The starting design was an antibody Fv that sat against the strands and neighbouring loops of its target, a gamma-glutamylcyclotransferase from Alteromonadales. All structures and effects on binding described here were computed, and none has been tested by experiment.

Target sequence: MSSQPEHLFVYGTLRAGYPNQHILDSIGGNRQSASLCGDLIESGWGAALGCPGLVLNPEGTVIQGEVFSSLNLHKHWDELDAFEGNEYQRVAAEVALHNGKVQLAWVYVVKLTK

Starting design: VH: QVQLQESGPGLVKPSETLSLTCTVSGFSISNSSLHWVRQAPGKGLEWLGVILFGEHTSYNTPFTSRLTISVDTSKNQFSLKLSSVTAADTAVYYCARSDEGGLAHWGQGTLVTVSS VL: EIVLTQSPDFQSVTPKEKVTITCRASQSVSSFLHWYQQKPDQSPKLLIKHASTLESGIPSRFSGSGSGTDFTLTINSLEAEDAATYYCQQLLITPRTFGQGTKLEIK

Modelled complex:
């Protein structure tokens, strides 16, 4: 197989039922419920759309979201990075899945300035 | 600085419970992905389980009925209990912390021998 | 469960040689494969995370490549201190798994 599935945790506008769902729908893949711990802050361009940015913080709160898994993500990381823009960076984080497993996924977090 | 240190009995009798503690410093135990890994003498590494955010556990398949990982935040410790041990459970046991998916911080390891 | 198979199990090597170790996963682990070095009587040491990212403090002669199911650890100019056992590990999904290890010895 020439394609490998990759995994993105989404907590804001890219989630199913949120304003930019169509971006991931056009890439094509599967979504499953997941959570991680962090702080949602009123920073990042998504805040104006009611979707605050994430800072990973294990002492924060449980943030509900989804893992999007797709054979096509490897072709679209540059587009997703550009879509998220300079305010965000993509990091790996462990997420808890509903089925009791822990999975590693990429996630866009707000860059901390200074 | 991040430090992990295993402690517990070095000798456990067959059929009893192996109990180990990992004492940590330099980070909050409740905010971490904390793992137990073991290595039988002369053998490879075997992942046992993880506790994520002080609450979510996931265990390696052969150990789901025998293994418990838990935390005690007041003592900055997390622990492993492995019940009904046999000679096959003789190993060096390591605690480790995952940073962004890699096990970057390891304890020094402690040998546990299961013998009559 | 994702099984990781390393190759070779053992290799006798000469300093300054280029050494390649492979790890093959039974199903895709995306880029979430990591490499560890373990010397006798020591804890494992993280070398490479996410297939190709060199951990801080690790010499640049170490490199990693691959994604999905086929991964490679390369030591470009072996030094005597690199004699050790090397393990791959997937952290995509629990249960986490290690490869069986590759032991490198100096000729």

Residues are numbered sequentially along each chain, not by an antibody scheme. Light-chain L92 and T94 made backbone-to-backbone hydrogen bonds with target L104 and V102, while light-chain F32 lay further along the same strand. Target E94 formed a salt bridge with light-chain R96 and hydrogen bonds with heavy-chain S33 and S98. Heavy-chain L52, F53 and H56 covered a largely nonpolar patch that included target L36, C37 and A96.

Each mutant was compared with the parent, meaning the best design up to that point.

## Mutant 1: heavy-chain L52E and S98D

Heavy-chain L52 had rested against target E94, A96 and V102, and heavy-chain S98 had hydrogen-bonded to E94. Together, L52E and S98D were predicted to diminish binding sharply and were dropped. The mutant could not be placed reliably on the target. Both swaps put negative charge near target E94, so repulsion was a likely cause.

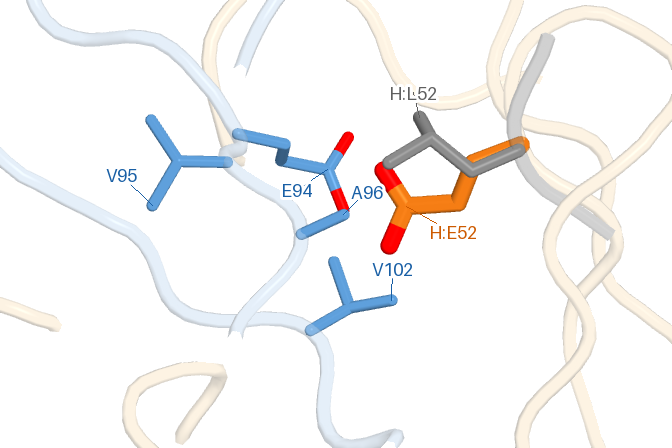
Heavy-chain L52E is overlaid on the parent's pose, with the old side chain gray, the new one orange, and target E94, V95, A96 and V102 blue. Here and below, any dashes link polar atoms that lie close in one sampled model; a bond that most other predictions lack is treated as absent in the text.

## Mutant 2: heavy-chain S28Y and light-chain L91Y

Tyrosines replaced heavy-chain S28, which had hydrogen-bonded to target E59, and light-chain L91, which had grazed target L104. The modelled interface deteriorated severely, and the parent stayed. No dependable pose emerged. Either ring may have been too bulky for its site, but their effects could not be separated.

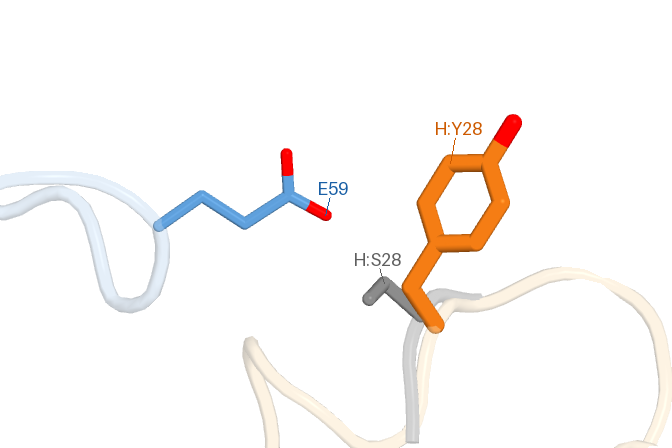
Heavy-chain S28Y is overlaid on the parent's pose beside target E59.

## Mutant 3: heavy-chain N31L and S98H

These swaps altered heavy-chain N31, which had leaned on target P58, and heavy-chain S98, a hydrogen-bond partner of target E94. The pair was expected to reduce affinity and was set aside. The binding geometry was uncertain. Histidine may not have fitted where the small hydroxyl reached E94, or leucine may have suited the target loop poorly.

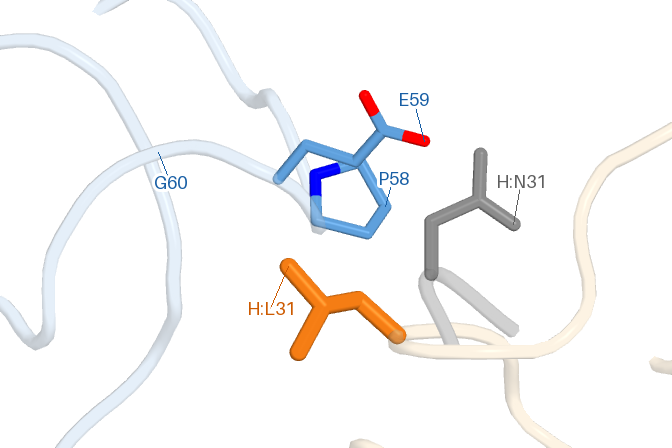
Heavy-chain N31L is shown on the parent's pose with target P58, E59 and G60.

## Mutant 4: light-chain S30D

Light-chain S30 had only brushed target P5 and E6. With aspartate there, predicted binding diminished greatly, so serine remained. The model gave no trustworthy placement, but an acid beside target E6 would plausibly be repelled. Charge can matter even where direct contact is slight.

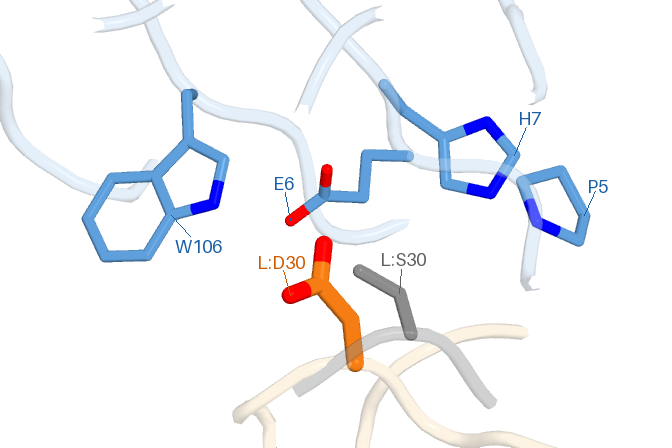
Light-chain S30D is shown with target P5, E6, H7 and W106.

## Mutant 5: light-chain I93D

Light-chain I93 had lain against target K101 and Q103. The I93D swap was expected to reduce affinity substantially and was discarded. No clear pose was found. An acid near lysine can look attractive, but lysine and glutamine also have nonpolar stems, which isoleucine probably covered better than a short, charged side chain could.

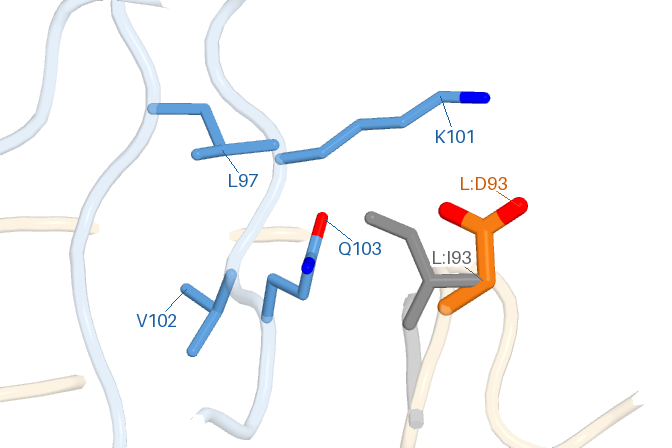
Light-chain I93D is overlaid on the parent's pose near target L97, K101, V102 and Q103.

## Mutant 6: light-chain L91G

This swap removed the side chain of light-chain L91, which had made only glancing contact with target L104. The modelled interface improved greatly, and the mutant became the parent. Glycine still only grazed L104, but heavy-chain E100 now rested on target A92. The local contacts did not explain so large a gain; less bulk or a freer backbone may have let the surrounding loops settle.

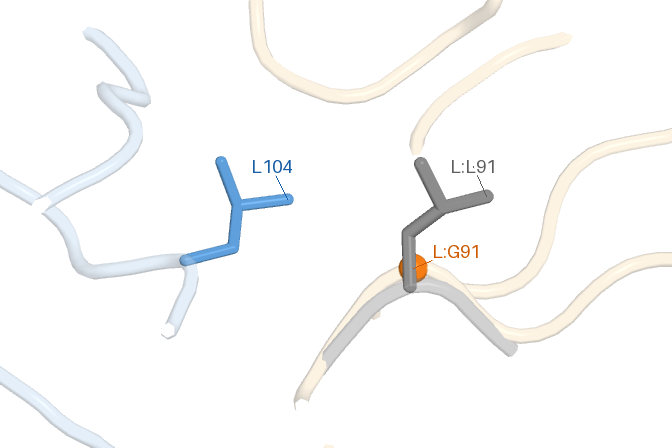
Light-chain L91G is shown beside target L104.

## Mutant 7: heavy-chain S28T

Heavy-chain S28, hydrogen-bonded to target E59, was swapped for threonine. Predicted binding was essentially unchanged, and the parent was retained. Threonine kept the bond and added contact with target P58. Its hydroxyl apparently did the same job as serine's, while the extra methyl contributed little.

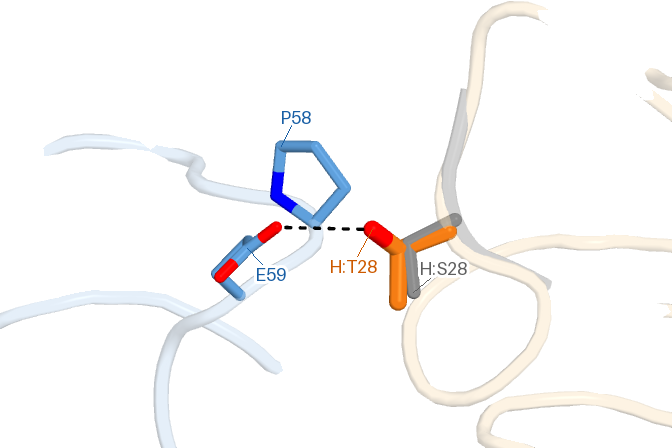
Heavy-chain S28T is shown with target P58 and E59.

## Mutant 8: light-chain F32M

The ring of light-chain F32 had covered target L104, A105 and W106. Swapping it for methionine was predicted to diminish binding severely, so phenylalanine stayed. The mutant had no reliable pose. Methionine is also hydrophobic, but its flexible chain probably could not replace a broad, rigid face against this strand.

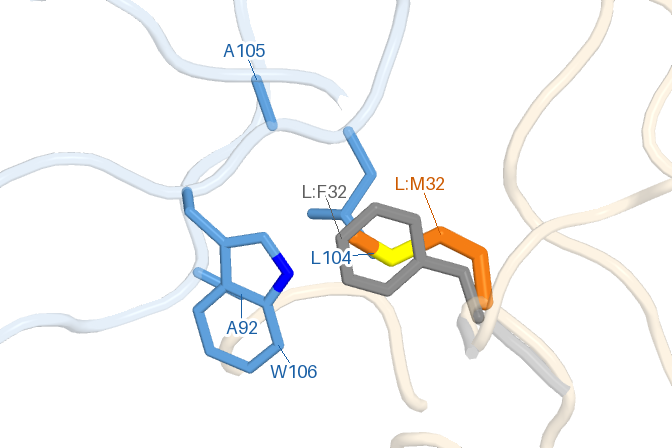
Light-chain F32M is overlaid on the parent's pose with target A92, L104, A105 and W106.

## Mutant 9: light-chain S31D and R96K

Light-chain S31 had skimmed target W106, while light-chain R96 had paired with target E94 and hydrogen-bonded to the backbone of target V102. With S31D and R96K, the modelled interface deteriorated sharply, and neither was kept. The placement was unresolved. Lysine retains the charge but lacks arginine's branched set of donors, so it may have failed to reach both partners. The new acid could also have contributed.

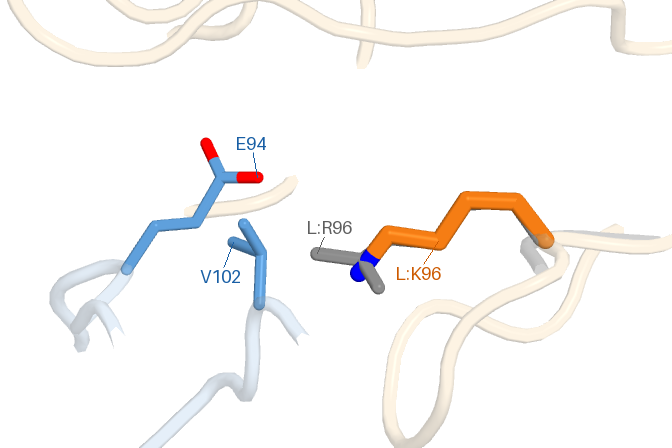
Light-chain R96K is shown on the parent's pose with target E94 and V102.

## Mutant 10: light-chain F32Y

This swap added a hydroxyl to light-chain F32, the ring lying on target L104, A105 and W106. It was expected to reduce affinity greatly and was rejected. No convincing pose emerged. Since methionine had also fared poorly, the site seemed to need phenylalanine's particular shape, perhaps with no room or partner for a hydroxyl.

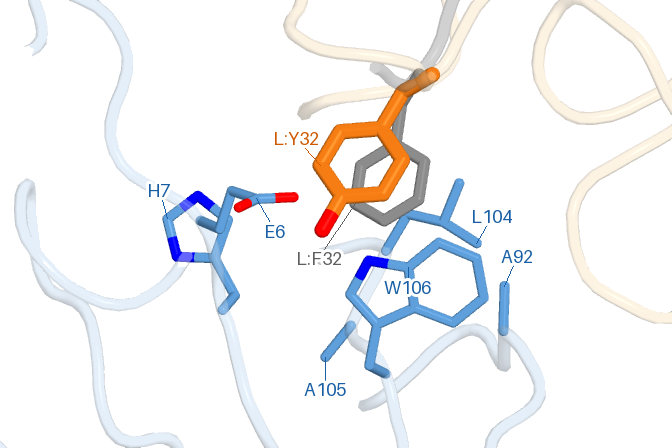
Light-chain F32Y is shown among target E6, H7, A92, L104, A105 and W106.

## Mutant 11: heavy-chain E100F

Phenylalanine replaced heavy-chain E100, which had rested on target A92. The modelled interface deteriorated badly, leaving the parent in place. The ring contacted target L56 instead. Heavy-chain V50 lost contact with target V102, and heavy-chain L52 with target E94 and V95, suggesting that accommodating the ring disturbed the heavy chain's fit.

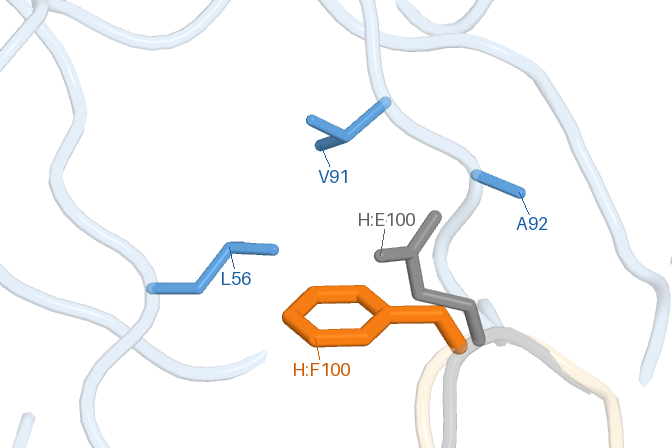
Heavy-chain E100F is shown with target L56, V91 and A92.

## Mutant 12: light-chain S28K

Light-chain S28 had hydrogen-bonded to target Q4 and touched P5. Lysine here was predicted to diminish binding and was not carried forward. It bonded to the backbone of target S3 and lay along Q4 and P5, but heavy-chain N31 and V50 lost their respective contacts with target C37 and V102. A hold on the possibly mobile N-terminus seemed not to repay those losses.

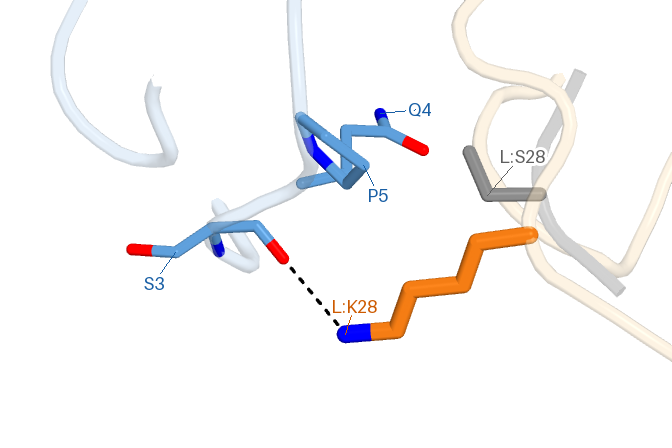
Light-chain S28K is shown beside target S3, Q4 and P5.

## Mutant 13: heavy-chain L52Y and light-chain F32L

In the parent, heavy-chain L52 contacted target E94, V95, A96 and V102, and light-chain F32 covered target L104 through W106. The combination of L52Y and F32L was expected to reduce affinity steeply and was dropped. Its pose was uncertain. Tyrosine may have crowded one site, leucine may have underfilled the other, or both.

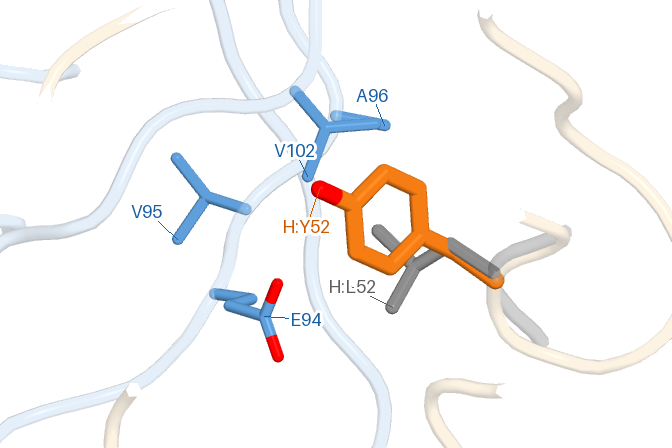
Heavy-chain L52Y is overlaid on the parent's pose with target E94, V95, A96 and V102.

## Mutant 14: heavy-chain E100M

Heavy-chain E100, in contact with target A92, was swapped for methionine. The modelled interface deteriorated, and glutamate was retained. Methionine only brushed target A92 and L104, and heavy-chain V50 parted from target V102. As with phenylalanine, a nonpolar side chain seemed less able than glutamate to hold this loop against A92.

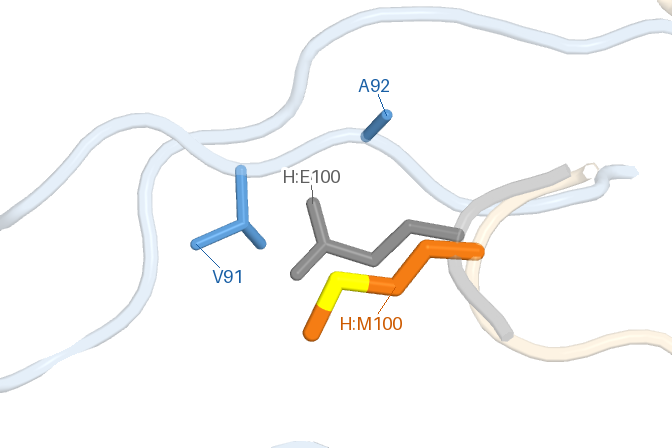
Heavy-chain E100M is shown with target V91 and A92.

## Mutant 15: heavy-chain H56F and light-chain L92D

Heavy-chain H56 had sat on target A96. Light-chain L92 had touched target H7 and Q103 and paired its backbone with that of L104. Together, H56F and L92D were predicted to boost binding, and this mutant became the parent.

Heavy-chain F56 stayed on target A96. Light-chain D92 kept the backbone pairing and hydrogen-bonded to target Q103 through both backbone and side chain, although heavy-chain V50 lost contact with target V102. Aspartate suits a glutamine amide and phenylalanine suits a nonpolar patch, so either swap could have supplied the gain.

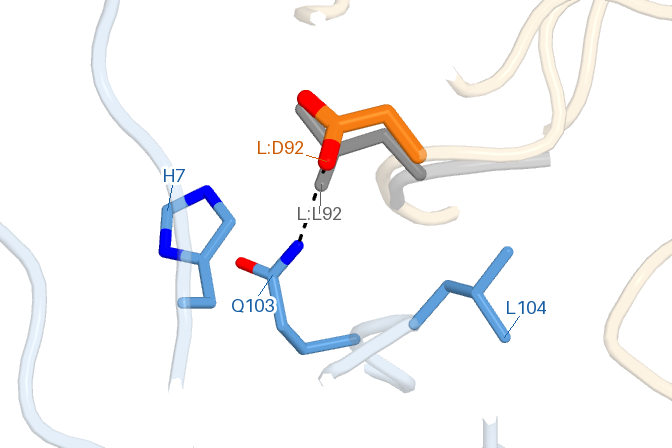
Light-chain L92D is shown with target H7, Q103 and L104.

## Mutant 16: heavy-chain G54D

Heavy-chain G54 had made no consistent contact with the target. The G54D swap was expected to enhance affinity and joined the parent. Aspartate itself only grazed target V62. However, heavy-chain F53 gained contact with target S35 and V62, and heavy-chain H35 hydrogen-bonded to target E94, while heavy-chain L52 let go of target E94 and V95. The benefit was probably indirect, arising as the loop adjusted to losing a flexible glycine.

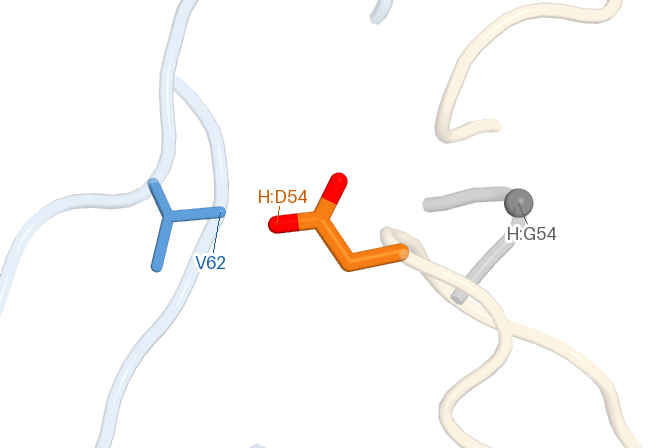
Heavy-chain G54D is shown near target V62, with the earlier binder overlaid on the new pose.

## Mutant 17: light-chain S28T and T94R

Light-chain S28 had touched target Q4, and light-chain T94 had nestled against target V102 while hydrogen-bonding to its backbone. With S28T and T94R, predicted binding diminished greatly, and the parent stood. No reliable placement was found. A long arginine could have disrupted the close backbone pairing, though the milder S28T could not be cleared of blame.

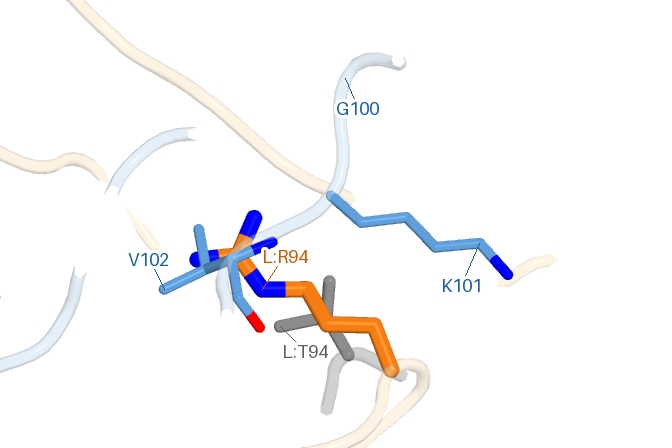
Light-chain T94R is overlaid on the parent's pose beside target G100, K101 and V102.

## Mutant 18: heavy-chain L52W and light-chain R96G

Heavy-chain L52 had lain against target A96 and V102, and light-chain R96 had linked target E94 with the V102 backbone. The modelled interface deteriorated severely with L52W and R96G, and both were discarded. The pose was unresolved. Glycine could not form the salt bridge, and tryptophan may have been too large for leucine's space.

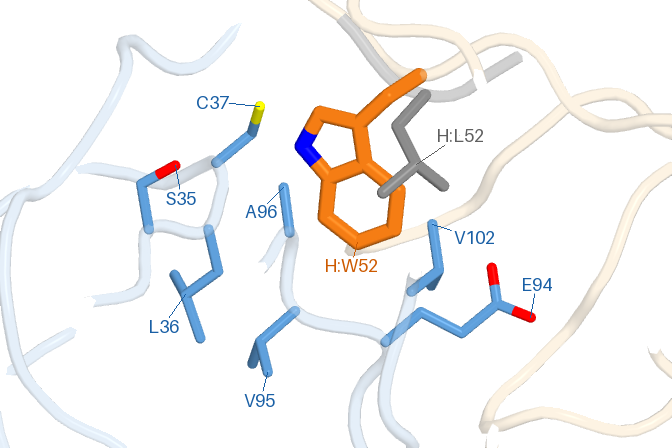
Heavy-chain L52W is shown among target S35, L36, C37, E94, V95, A96 and V102.

## The resulting design

The best design was mutant 16, which carried heavy-chain G54D and H56F with light-chain L91G and L92D. Its interface was modelled with confidence and had improved greatly over the start.

Final design: VH: QVQLQESGPGLVKPSETLSLTCTVSGFSISNSSLHWVRQAPGKGLEWLGVILFDEFTSYNTPFTSRLTISVDTSKNQFSLKLSSVTAADTAVYYCARSDEGGLAHWGQGTLVTVSS VL: EIVLTQSPDFQSVTPKEKVTITCRASQSVSSFLHWYQQKPDQSPKLLIKHASTLESGIPSRFSGSGSGTDFTLTINSLEAEDAATYYCQQGDITPRTFGQGTKLEIK

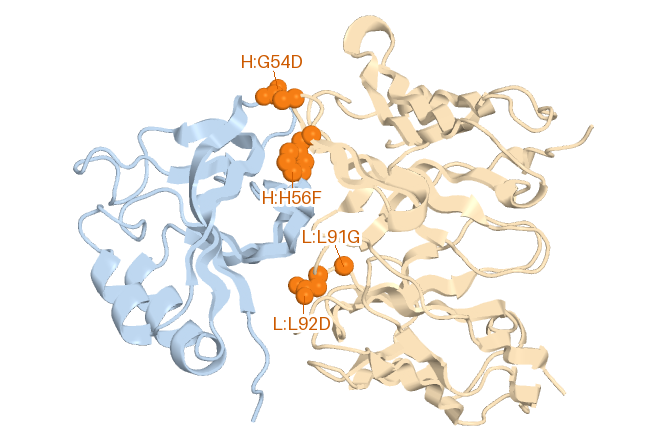
The final complex is shown with the target pale blue, the binder pale orange, and side chains that differ from the start as orange spheres.

## What this target wanted

The predictions favored hydrogen-bond donors around target E94, supplied by heavy-chain S33, H35 and S98 and light-chain R96. Along the target strand from K101 to W106, they favored backbone pairing through light-chain D92 and T94, supported by nonpolar light-chain I93 and phenylalanine at light-chain position 32. Glycine was preferred to leucine at light-chain position 91.

Hydrophobic heavy-chain L52, F53 and F56 suited the patch around target L36, A96 and V102, with aspartate preferred to glycine at heavy-chain position 54. A small hydroxyl side chain at heavy-chain position 28 served target E59. Glutamate was favored at heavy-chain position 100, where it ultimately hydrogen-bonded to the backbone of target A92.

The predictions argued against aspartate at light-chain positions 30 and 93, lysine at light-chain position 28, nonpolar replacements for heavy-chain E100, and even conservative swaps of light-chain F32. Less certainly, because the evidence came from paired swaps, they also disfavored acids near target E94, large rings at heavy-chain position 52, and replacing light-chain T94 or R96.